# Designing a minibinder against a ferritin/DPS domain-containing protein

The target is a ferritin/DPS domain-containing protein: MNYIFINEIIEQLNRAVADSYILYLNYKRYHWNVSGALFRELHLLFDEHAKRMLETVDDFAERVKALGGDAIGAVNEVMELSDLKSAKSGMSAREMIEQAIQNHEKLIARFKQAIKLCESANDPGSMDLFTRHIQLHEKMRWFLKEHLEKDSLLDS

The starting minibinder: GMSLAEIEAEIKEKERILDEYAHIMDDIYQRMQAIPDDSDDEDDKALYKKLAAEYKAYLQKTIAVVRQYLALKKAKRNH

In silico complex, binder last:
Amino acid sequence: MNYIFINEIIEQLNRAVADSYILYLNYKRYHWNVSGALFRELHLLFDEHAKRMLETVDDFAERVKALGGDAIGAVNEVMELSDLKSAKSGMSAREMIEQAIQNHEKLIARFKQAIKLCESANDPGSMDLFTRHIQLHEKMRWFLKEHLEKDSLLDS
Amino acid sequence: GMSLAEIEAEIKEKERILDEYAHIMDDIYQRMQAIPDDSDDEDDKALYKKLAAEYKAYLQKTIAVVRQYLALKKAKRNH
Repeated sequence: MNYIFINEIIEQLNRAVADSYILYLNYKRYHWNVSGALFRELHLLFDEHAKRMLETVDDFAERVKALGGDAIGAVNEVMELSDLKSAKSGMSAREMIEQAIQNHEKLIARFKQAIKLCESANDPGSMDLFTRHIQLHEKMRWFLKEHLEKDSLLDS
Repeated sequence: GMSLAEIEAEIKEKERILDEYAHIMDDIYQRMQAIPDDSDDEDDKALYKKLAAEYKAYLQKTIAVVRQYLALKKAKRNH
């Protein structure tokens, strides 16, 4: 069998690198632009999430290299491979949180599909990596979702 | 090698630079968003092109600093 599944896994890993940069930039934009009653809380949370996204870059890039692929590092590759929604001007705190949740959900769903590819390719190392990152994104999503509770001050 | 204190100081400097670049990129991005995607105005097209080039240059700088930052974070963990 040729390595079609391994090439697809490498593409998913490189997309995760690109997505990590886009999420980092989104979180920095939220951090700089958030306002409202929960400003101090969200200002800090968004910056913590931005730092967490930078840490994931090496995890995915190193796995690409371990599989014999070329890890992305060029601007055009980051912009081409990520299909996550970018932050926009004038977003409310609620809109920022909702966009961040949507982006985390998109990544979680793609990582679940990537795990199926890893099983087909007999690549338990990449499977473990995607699984660990699903847990990371689920926790970040959980922290964000708590701000959407019925009695939240988010819209104040 | 570097001492732990030196590694920590370099990490803080890279974080400062990354914050500076992110702020600059946010400003550029907001200015780009103010220009309609389908504008027929030649001044708008020229400004958008200039801003897109500046954004790309800062993103390239950011990627380079992120790699240095991550190398320092790894060095700290192994120290």

Every structure and binding outcome here is a computed prediction, with no laboratory measurement behind it.

## The first helix and the target's Lys28 and Arg29

Can a binder carrying Leu18Glu + Ala22Leu out-bind the starting design? No, its predicted binding falls far short, and no reliable bound arrangement emerges. In the binder's first helix, Leu18 only grazes target Tyr24 and Leu54, while Ala22 rests against target Lys28. A charge beside those hydrophobic residues may be costly, or leucine may be too bulky at position 22. The starting sequence remains the working design.

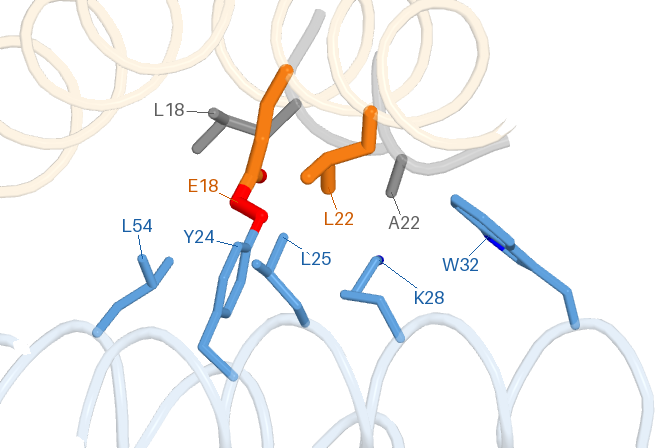
Leu18Glu + Ala22Leu, with old side chains in gray, new ones in orange, and target Tyr24, Lys28, Trp32 and Leu54 in blue. These views use one predicted model apiece and draw its polar contacts as dashes; only those that persist from model to model count as bonds in the text.

How does Tyr29Ala + Gln30Asp look for binding? Very promising: predicted binding improves greatly. Binder Tyr29 lay against target Arg29 and hydrogen-bonded to the backbone of target Ala87, whereas alanine hardly reaches the surface. Position 30 trades a hydrogen bond to target Asn33 for a salt bridge with target Arg29 and a hydrogen bond to target Ser89. Binder Gln33 also gains a bond to that serine, while binder Tyr55 loses its bond to the arginine.

Removing the ring plausibly lets the arginine pair with the new carboxylate, although this step cannot divide the credit. Both mutations enter the working design.

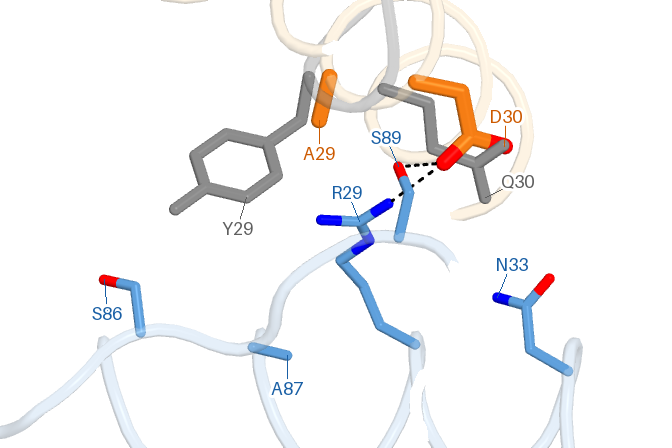
Tyr29Ala + Gln30Asp beside target Arg29, Asn33, Ala87 and Ser89.

Is Asp26Glu + Gln33Arg a good idea or a bad one? A bad one; modelled binding drops sharply. The longer Glu26 keeps the salt bridge with target Arg29 but loses the hydrogen bond to target Asn33. Arg33 leaves target Ser89 for Ser86 and brings a positive charge close to target Arg29, which probably repels it. The binder shifts, and its Asp30 also lets go of Ser89.

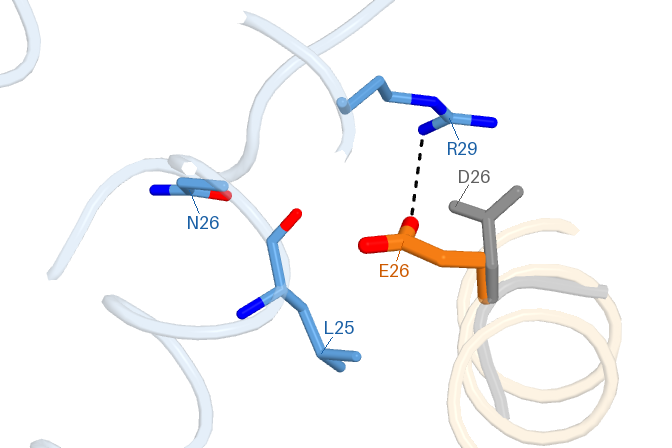
Asp26Glu near target Leu25, Asn26 and Arg29, with the old binder laid onto the new pose.

## Both helices, from the target's Trp32 to its Asp58 and Glu62

Is the Ala22Thr + Leu70Asn + Lys74Arg variant a poorer binder than the working design? No, it is predicted to be a better one. Thr22 keeps alanine's contact with target Lys28, reaches target Tyr24 and hydrogen-bonds to target Trp32, which binder Asp19 now touches too. On the second helix, Leu70 lay against target Val57 and Asp58; asparagine keeps the latter contact and bonds to the backbone of target Leu54. Arg74 forms salt bridges with target Asp58 and Glu62, where lysine paired only with Glu62.

Each new side chain finds a polar partner, so any of them could contribute. All three are carried into the working design.

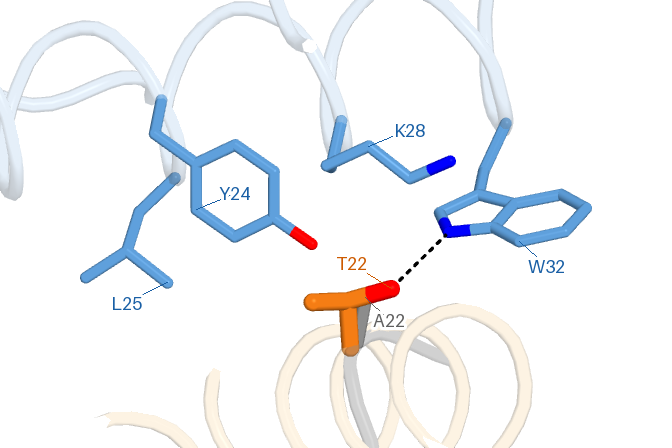
Ala22Thr among target Tyr24, Leu25, Lys28 and Trp32.

In what direction, if any, does Leu18Trp + Asp19Tyr + Ala29Gly move binding? Steeply downward in the prediction, leaving the binder's placement uncertain. Tyrosine cannot replace the salt bridge from Asp19 to target Lys28. Leu18 and Ala29 only brushed the target, but tryptophan adds considerable bulk and glycine tends to loosen a helix, so all three mutations are suspects.

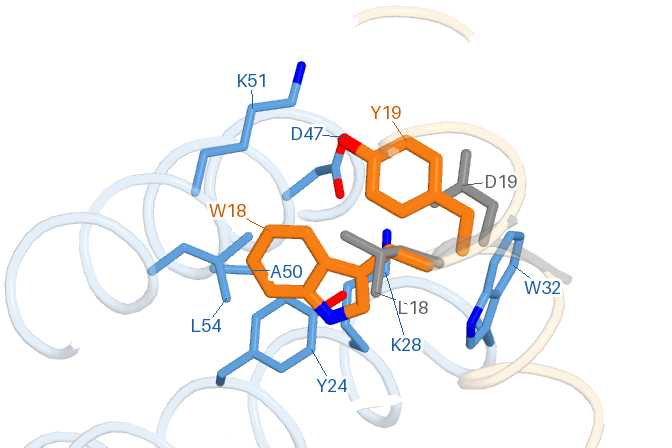
Leu18Trp + Asp19Tyr laid onto the earlier design's pose, near target Tyr24, Lys28, Trp32 and Asp47.

Can His23Phe + Leu59Val beat the working design? No, it falls short in computed binding. Phenylalanine lies against target Trp32 just as histidine did. Leu59 spanned target Leu25 and Val75, while the shorter valine reaches only Val75, and binder Asp26 loses its packing against target Arg29. A less well filled hydrophobic patch is a reasonable explanation.

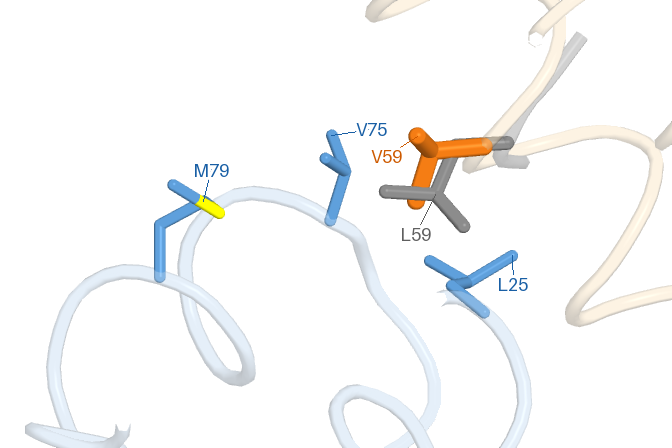
Leu59Val with target Leu25, Val75 and Met79.

What are the prospects for Asp26Tyr + Arg67Ile? Poor; predicted binding deteriorates badly. Tyr26 bonds to the target backbone at Leu25 and Arg29, but gives up aspartate's salt bridge with that arginine and its hydrogen bond to target Asn33. Position 67 exchanges a backbone hydrogen bond at target Ile72 for contact with target Ala61. The binder moves, and its Asp19 separates from target Lys28 and Trp32. The new contacts apparently cannot repay those losses.

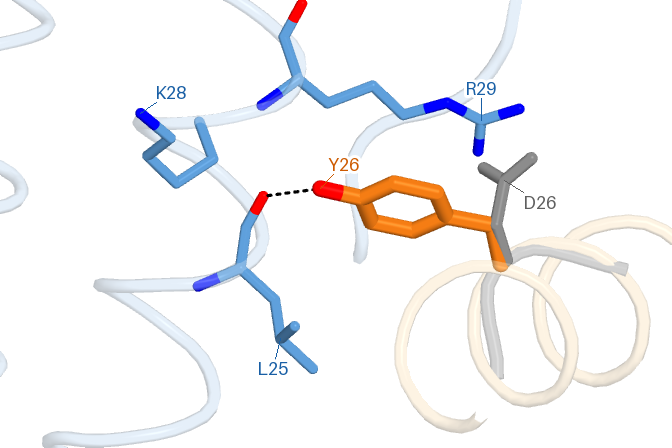
Asp26Tyr near target Leu25, Lys28 and Arg29, with the old binder superimposed on the new pose.

## Around the target's Ser89 and Val75

What about His23Phe + Gln33Asp: good idea or bad? Neither, really, as modelled binding holds steady. Phe23 maintains the contact with target Trp32. Asp33 preserves glutamine's hydrogen bonds to target Ser89 and adds a salt bridge with target Arg29. That arginine already pairs with binder Asp26 and Asp30, so further negative charge may have little to offer. The working design stays as it is.

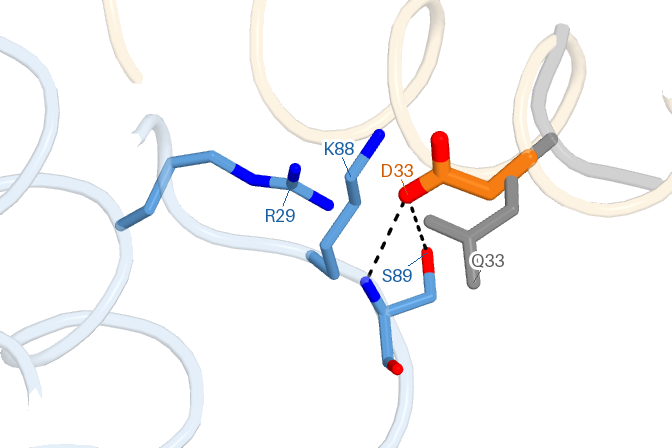
Gln33Asp beside target Arg29, Lys88 and Ser89.

Does His23Phe + Gln33Asp + Lys56Leu make a poorer binder? No, an equivalent one by prediction, and it is not adopted. Positions 23 and 33 behave as in the previous step, and Leu56 touches target Val75 as lysine did. This suggests that the contact uses lysine's hydrocarbon stem and has little need of its charge.

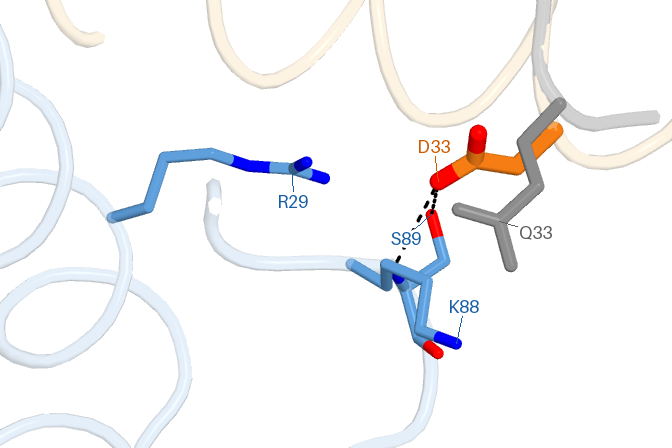
The Gln33Asp mutation of this variant, with target Arg29, Lys88 and Ser89.

Which way, if any, does Ala29Gln + Gln60Phe + Ile63Met push binding? Far downward, according to the prediction. Phe60 still touches target Val75 but cannot make glutamine's hydrogen bonds to the target backbone at Gly73 and Val75. Met63 keeps target Tyr21 and Val75 while exchanging Gly73 for Val78. Gln29 bonds to target Arg29, yet binder Asp26 and Asp30 lose their bonds to target Asn33 and Ser89, respectively. The damage could come from either helix.

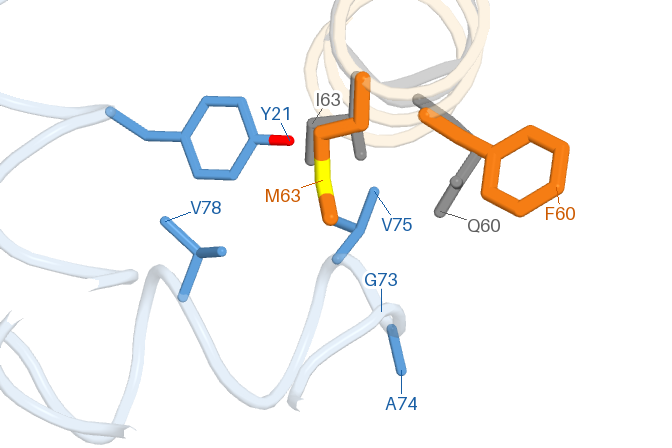
Gln60Phe + Ile63Met near target Tyr21, Gly73, Val75 and Val78.

Can Asp19Ser + Met25Phe + Leu59Arg bind more tightly than the working design? No, it is expected to bind far more weakly, and it has no dependable docked position. Serine removes the charge that paired with target Lys28, and phenylalanine puts a rigid ring where flexible Met25 met target Leu25. Arginine brings a charge to leucine's place against target Leu25 and Val75, probably an unwelcoming spot for it.

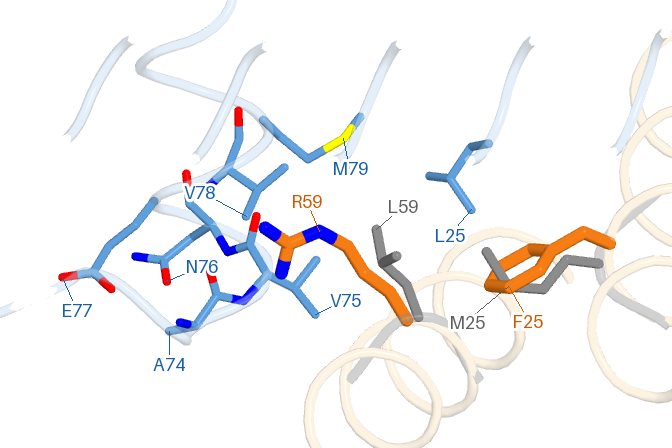
Met25Phe + Leu59Arg laid onto the earlier design's pose, near target Leu25, Val75, Val78 and Met79.

How does binding look with Asp26Glu + Gln33Tyr? Poor, with a large predicted decline. Glu26 keeps the hydrogen bond to target Asn33 this time but loses the salt bridge with target Arg29. Tyr33 leaves target Ser89 and finds no lasting partner. The bonds from binder Thr22 to target Trp32 and from binder Asp30 to Ser89 disappear too. Neither Glu26 variant reproduces all of aspartate's interactions, suggesting that length matters, though both also alter position 33.

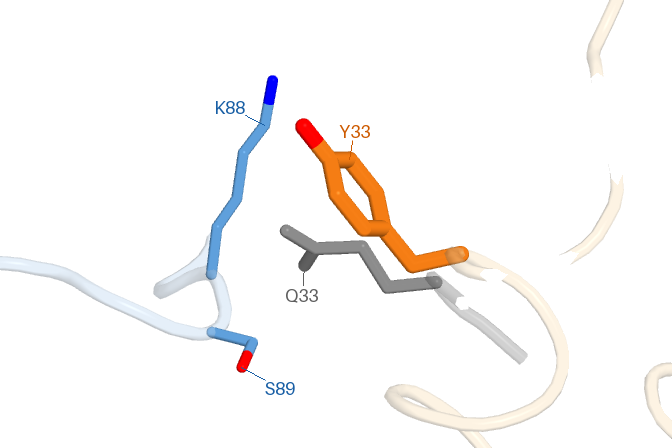
Gln33Tyr next to target Lys88 and Ser89.

## Along the target's Tyr24, Leu25 and Leu54

Is Gln33Asp + Thr62Val a good move or a bad one? Neither; computed binding is about the same, and the working design is unchanged. Asp33 again holds target Ser89 and adds a salt bridge with target Arg29. Binder position 62 only skims target Tyr24 with either side chain, so swapping a hydroxyl for a methyl group probably changes little at the interface.

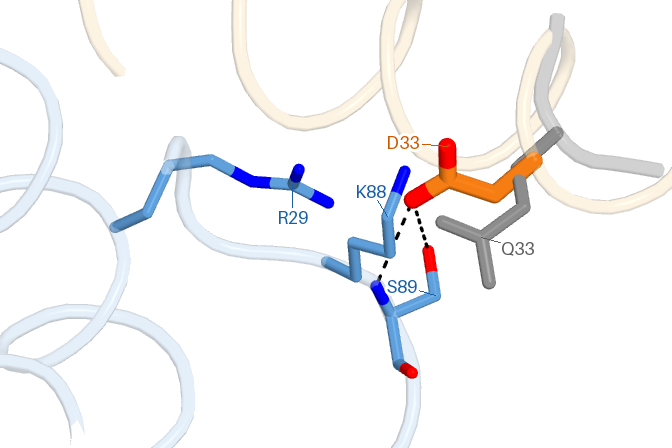
Gln33Asp shown against target Arg29, Lys88 and Ser89.

Is Asp19Pro + Asn70Lys a poorer binder than the working design? Yes, a far poorer one in the prediction, with no trustworthy picture of the complex. Proline removes the salt bridge with target Lys28 and, lacking a backbone amide hydrogen, may distort the first helix. Lysine replaces the compact amide that bonded to the backbone of target Leu54. Either mutation could be responsible.

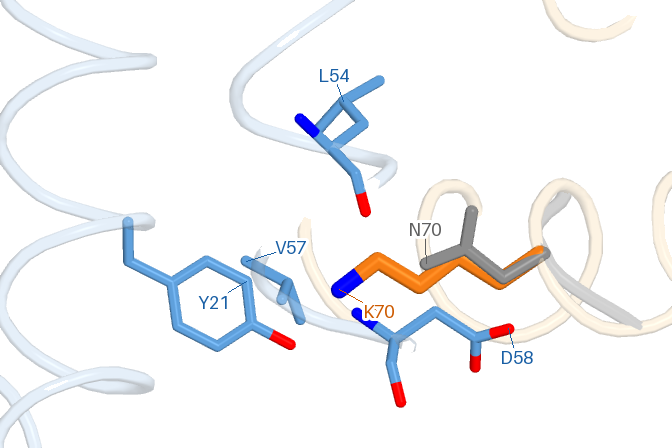
Asn70Lys placed on the earlier design's pose, near target Tyr21, Leu54, Val57 and Asp58.

Where does His23Phe + Gln33Asp + Leu59Val take binding? Nowhere much: predicted affinity stays put, and so does the working design. Phe23 retains target Trp32, and Asp33 adds its salt bridge with target Arg29. Here Val59 reaches both target Leu25 and Val75, as leucine does. Since His23Phe + Leu59Val fared worse without it, Asp33 may offer some compensation in this setting.

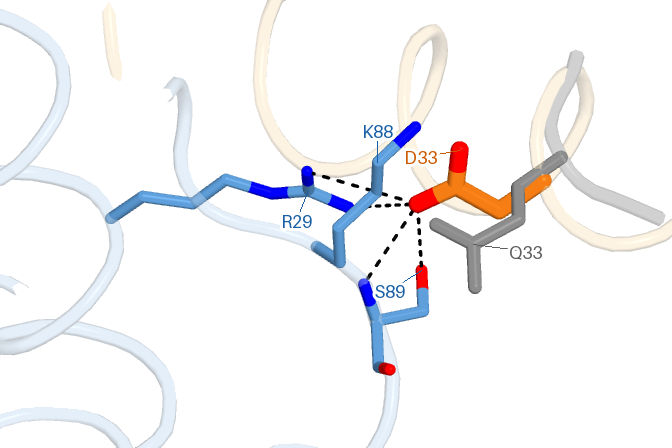
Gln33Asp in this combination, alongside target Arg29, Lys88 and Ser89.

## The second helix over the target's Val75

Can Lys56Leu + Thr62Val out-bind the working design? No, the prediction is a tie, and neither mutation is kept. Leu56 preserves the contact with target Val75, and Val62 remains at the fringe of target Tyr24. Making these positions more hydrophobic creates no new contacts, which may be why it earns nothing.

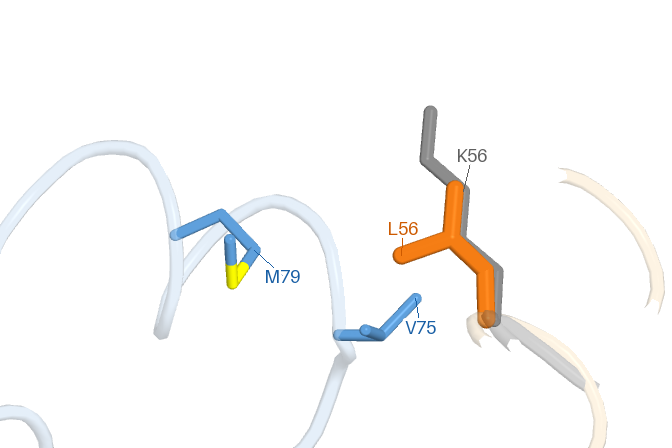
Lys56Leu beside target Val75 and Met79.

How does Gln33Asp + Lys56Leu + Leu59Val shape up? Badly; modelled binding falls a long way, and the binder cannot be placed with confidence. The original residues contact target Ser89, Val75 and Leu25, and each replacement has appeared in a variant that tied. Altering neighboring positions 56 and 59 together might weaken the hold around Val75, but the contacts do not explain a loss this large.

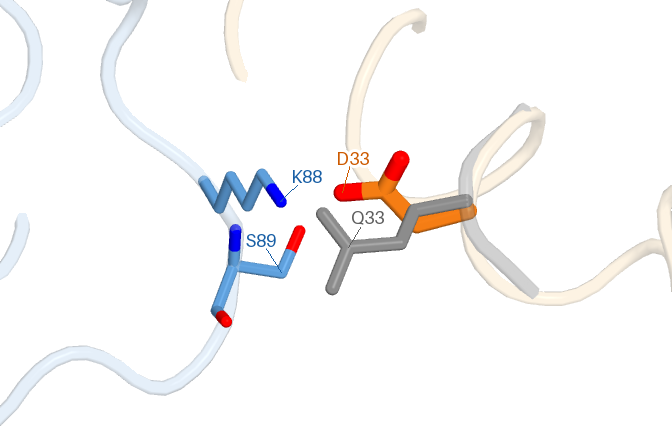
Gln33Asp laid onto the earlier design's pose, with target Lys88 and Ser89.

And Ala52Asn + Leu59Val: good idea or bad? Bad, since predicted affinity drops. Binder position 52 makes no consistent contact before or after. Val59 keeps target Val75 but loses target Leu25, and binder Ile63 slips off Val75. Thinner hydrophobic packing around position 59 is the likelier cause, though asparagine is also less suited to a helix than alanine.

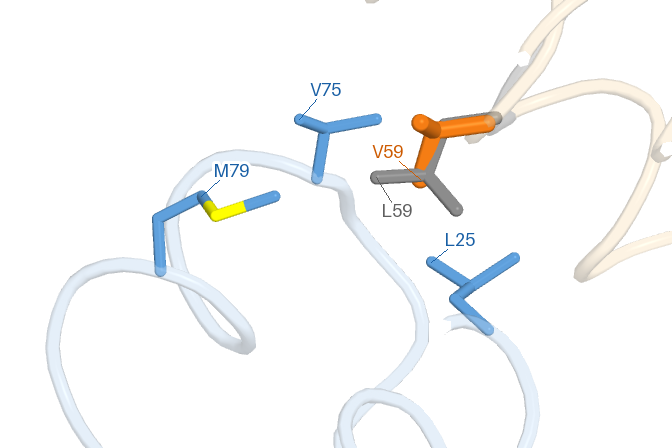
Leu59Val near target Leu25, Val75 and Met79.

## The whole interface

The best design carries Ala22Thr + Tyr29Ala + Gln30Asp + Leu70Asn + Lys74Arg and is predicted to bind far better than the start.

Its sequence: GMSLAEIEAEIKEKERILDEYTHIMDDIADRMQAIPDDSDDEDDKALYKKLAAEYKAYLQKTIAVVRQYNALKRAKRNH

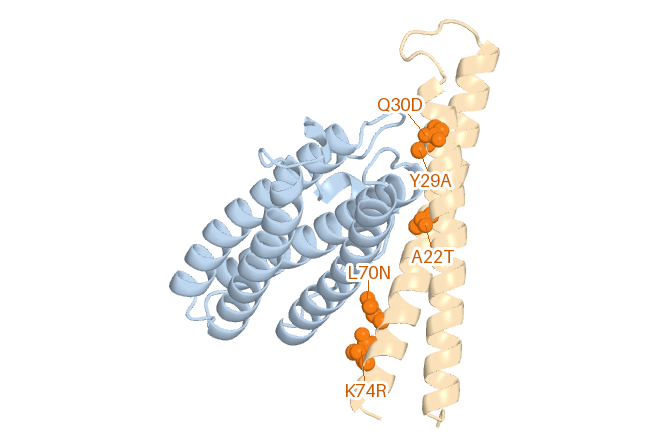
The final complex, with the target in pale blue, the binder in pale orange and side chains that differ from the start as orange spheres.

On the binder's first helix, the predictions favor short acidic side chains facing the target's positive charges. Asp19 pairs with target Lys28, while Asp26 and Asp30 share target Arg29 and bond to target Asn33 and Ser89. Small neighbors suit this arrangement: alanine at 29, and threonine at 22 bonding to target Trp32. Position 23 accepts histidine or phenylalanine against that tryptophan, and either glutamine or aspartate at 33 can hold Ser89.

Hydrophobic contact comes from binder Met25, Leu59, Ile63, Val66 and Tyr69, which cover target Tyr21, Leu25, Leu54 and Val75. Leucine is favored at 59, since variants with valine at best tie. Around this patch, the favored design uses polar Gln60, Arg67 and Asn70 to bond to the target backbone, and Arg74 to meet target Asp58 and Glu62.

The predictions disfavor variants that replace Asp19, enlarge Asp26, put arginine or tyrosine at 33, remove the amide at 60 or 70, bring charge against hydrophobic residues, or introduce proline or glycine into the first helix. Those mutations all came with others, so individual blame is an inference. Even substitutions tolerated in one combination can sharply weaken predicted binding in another.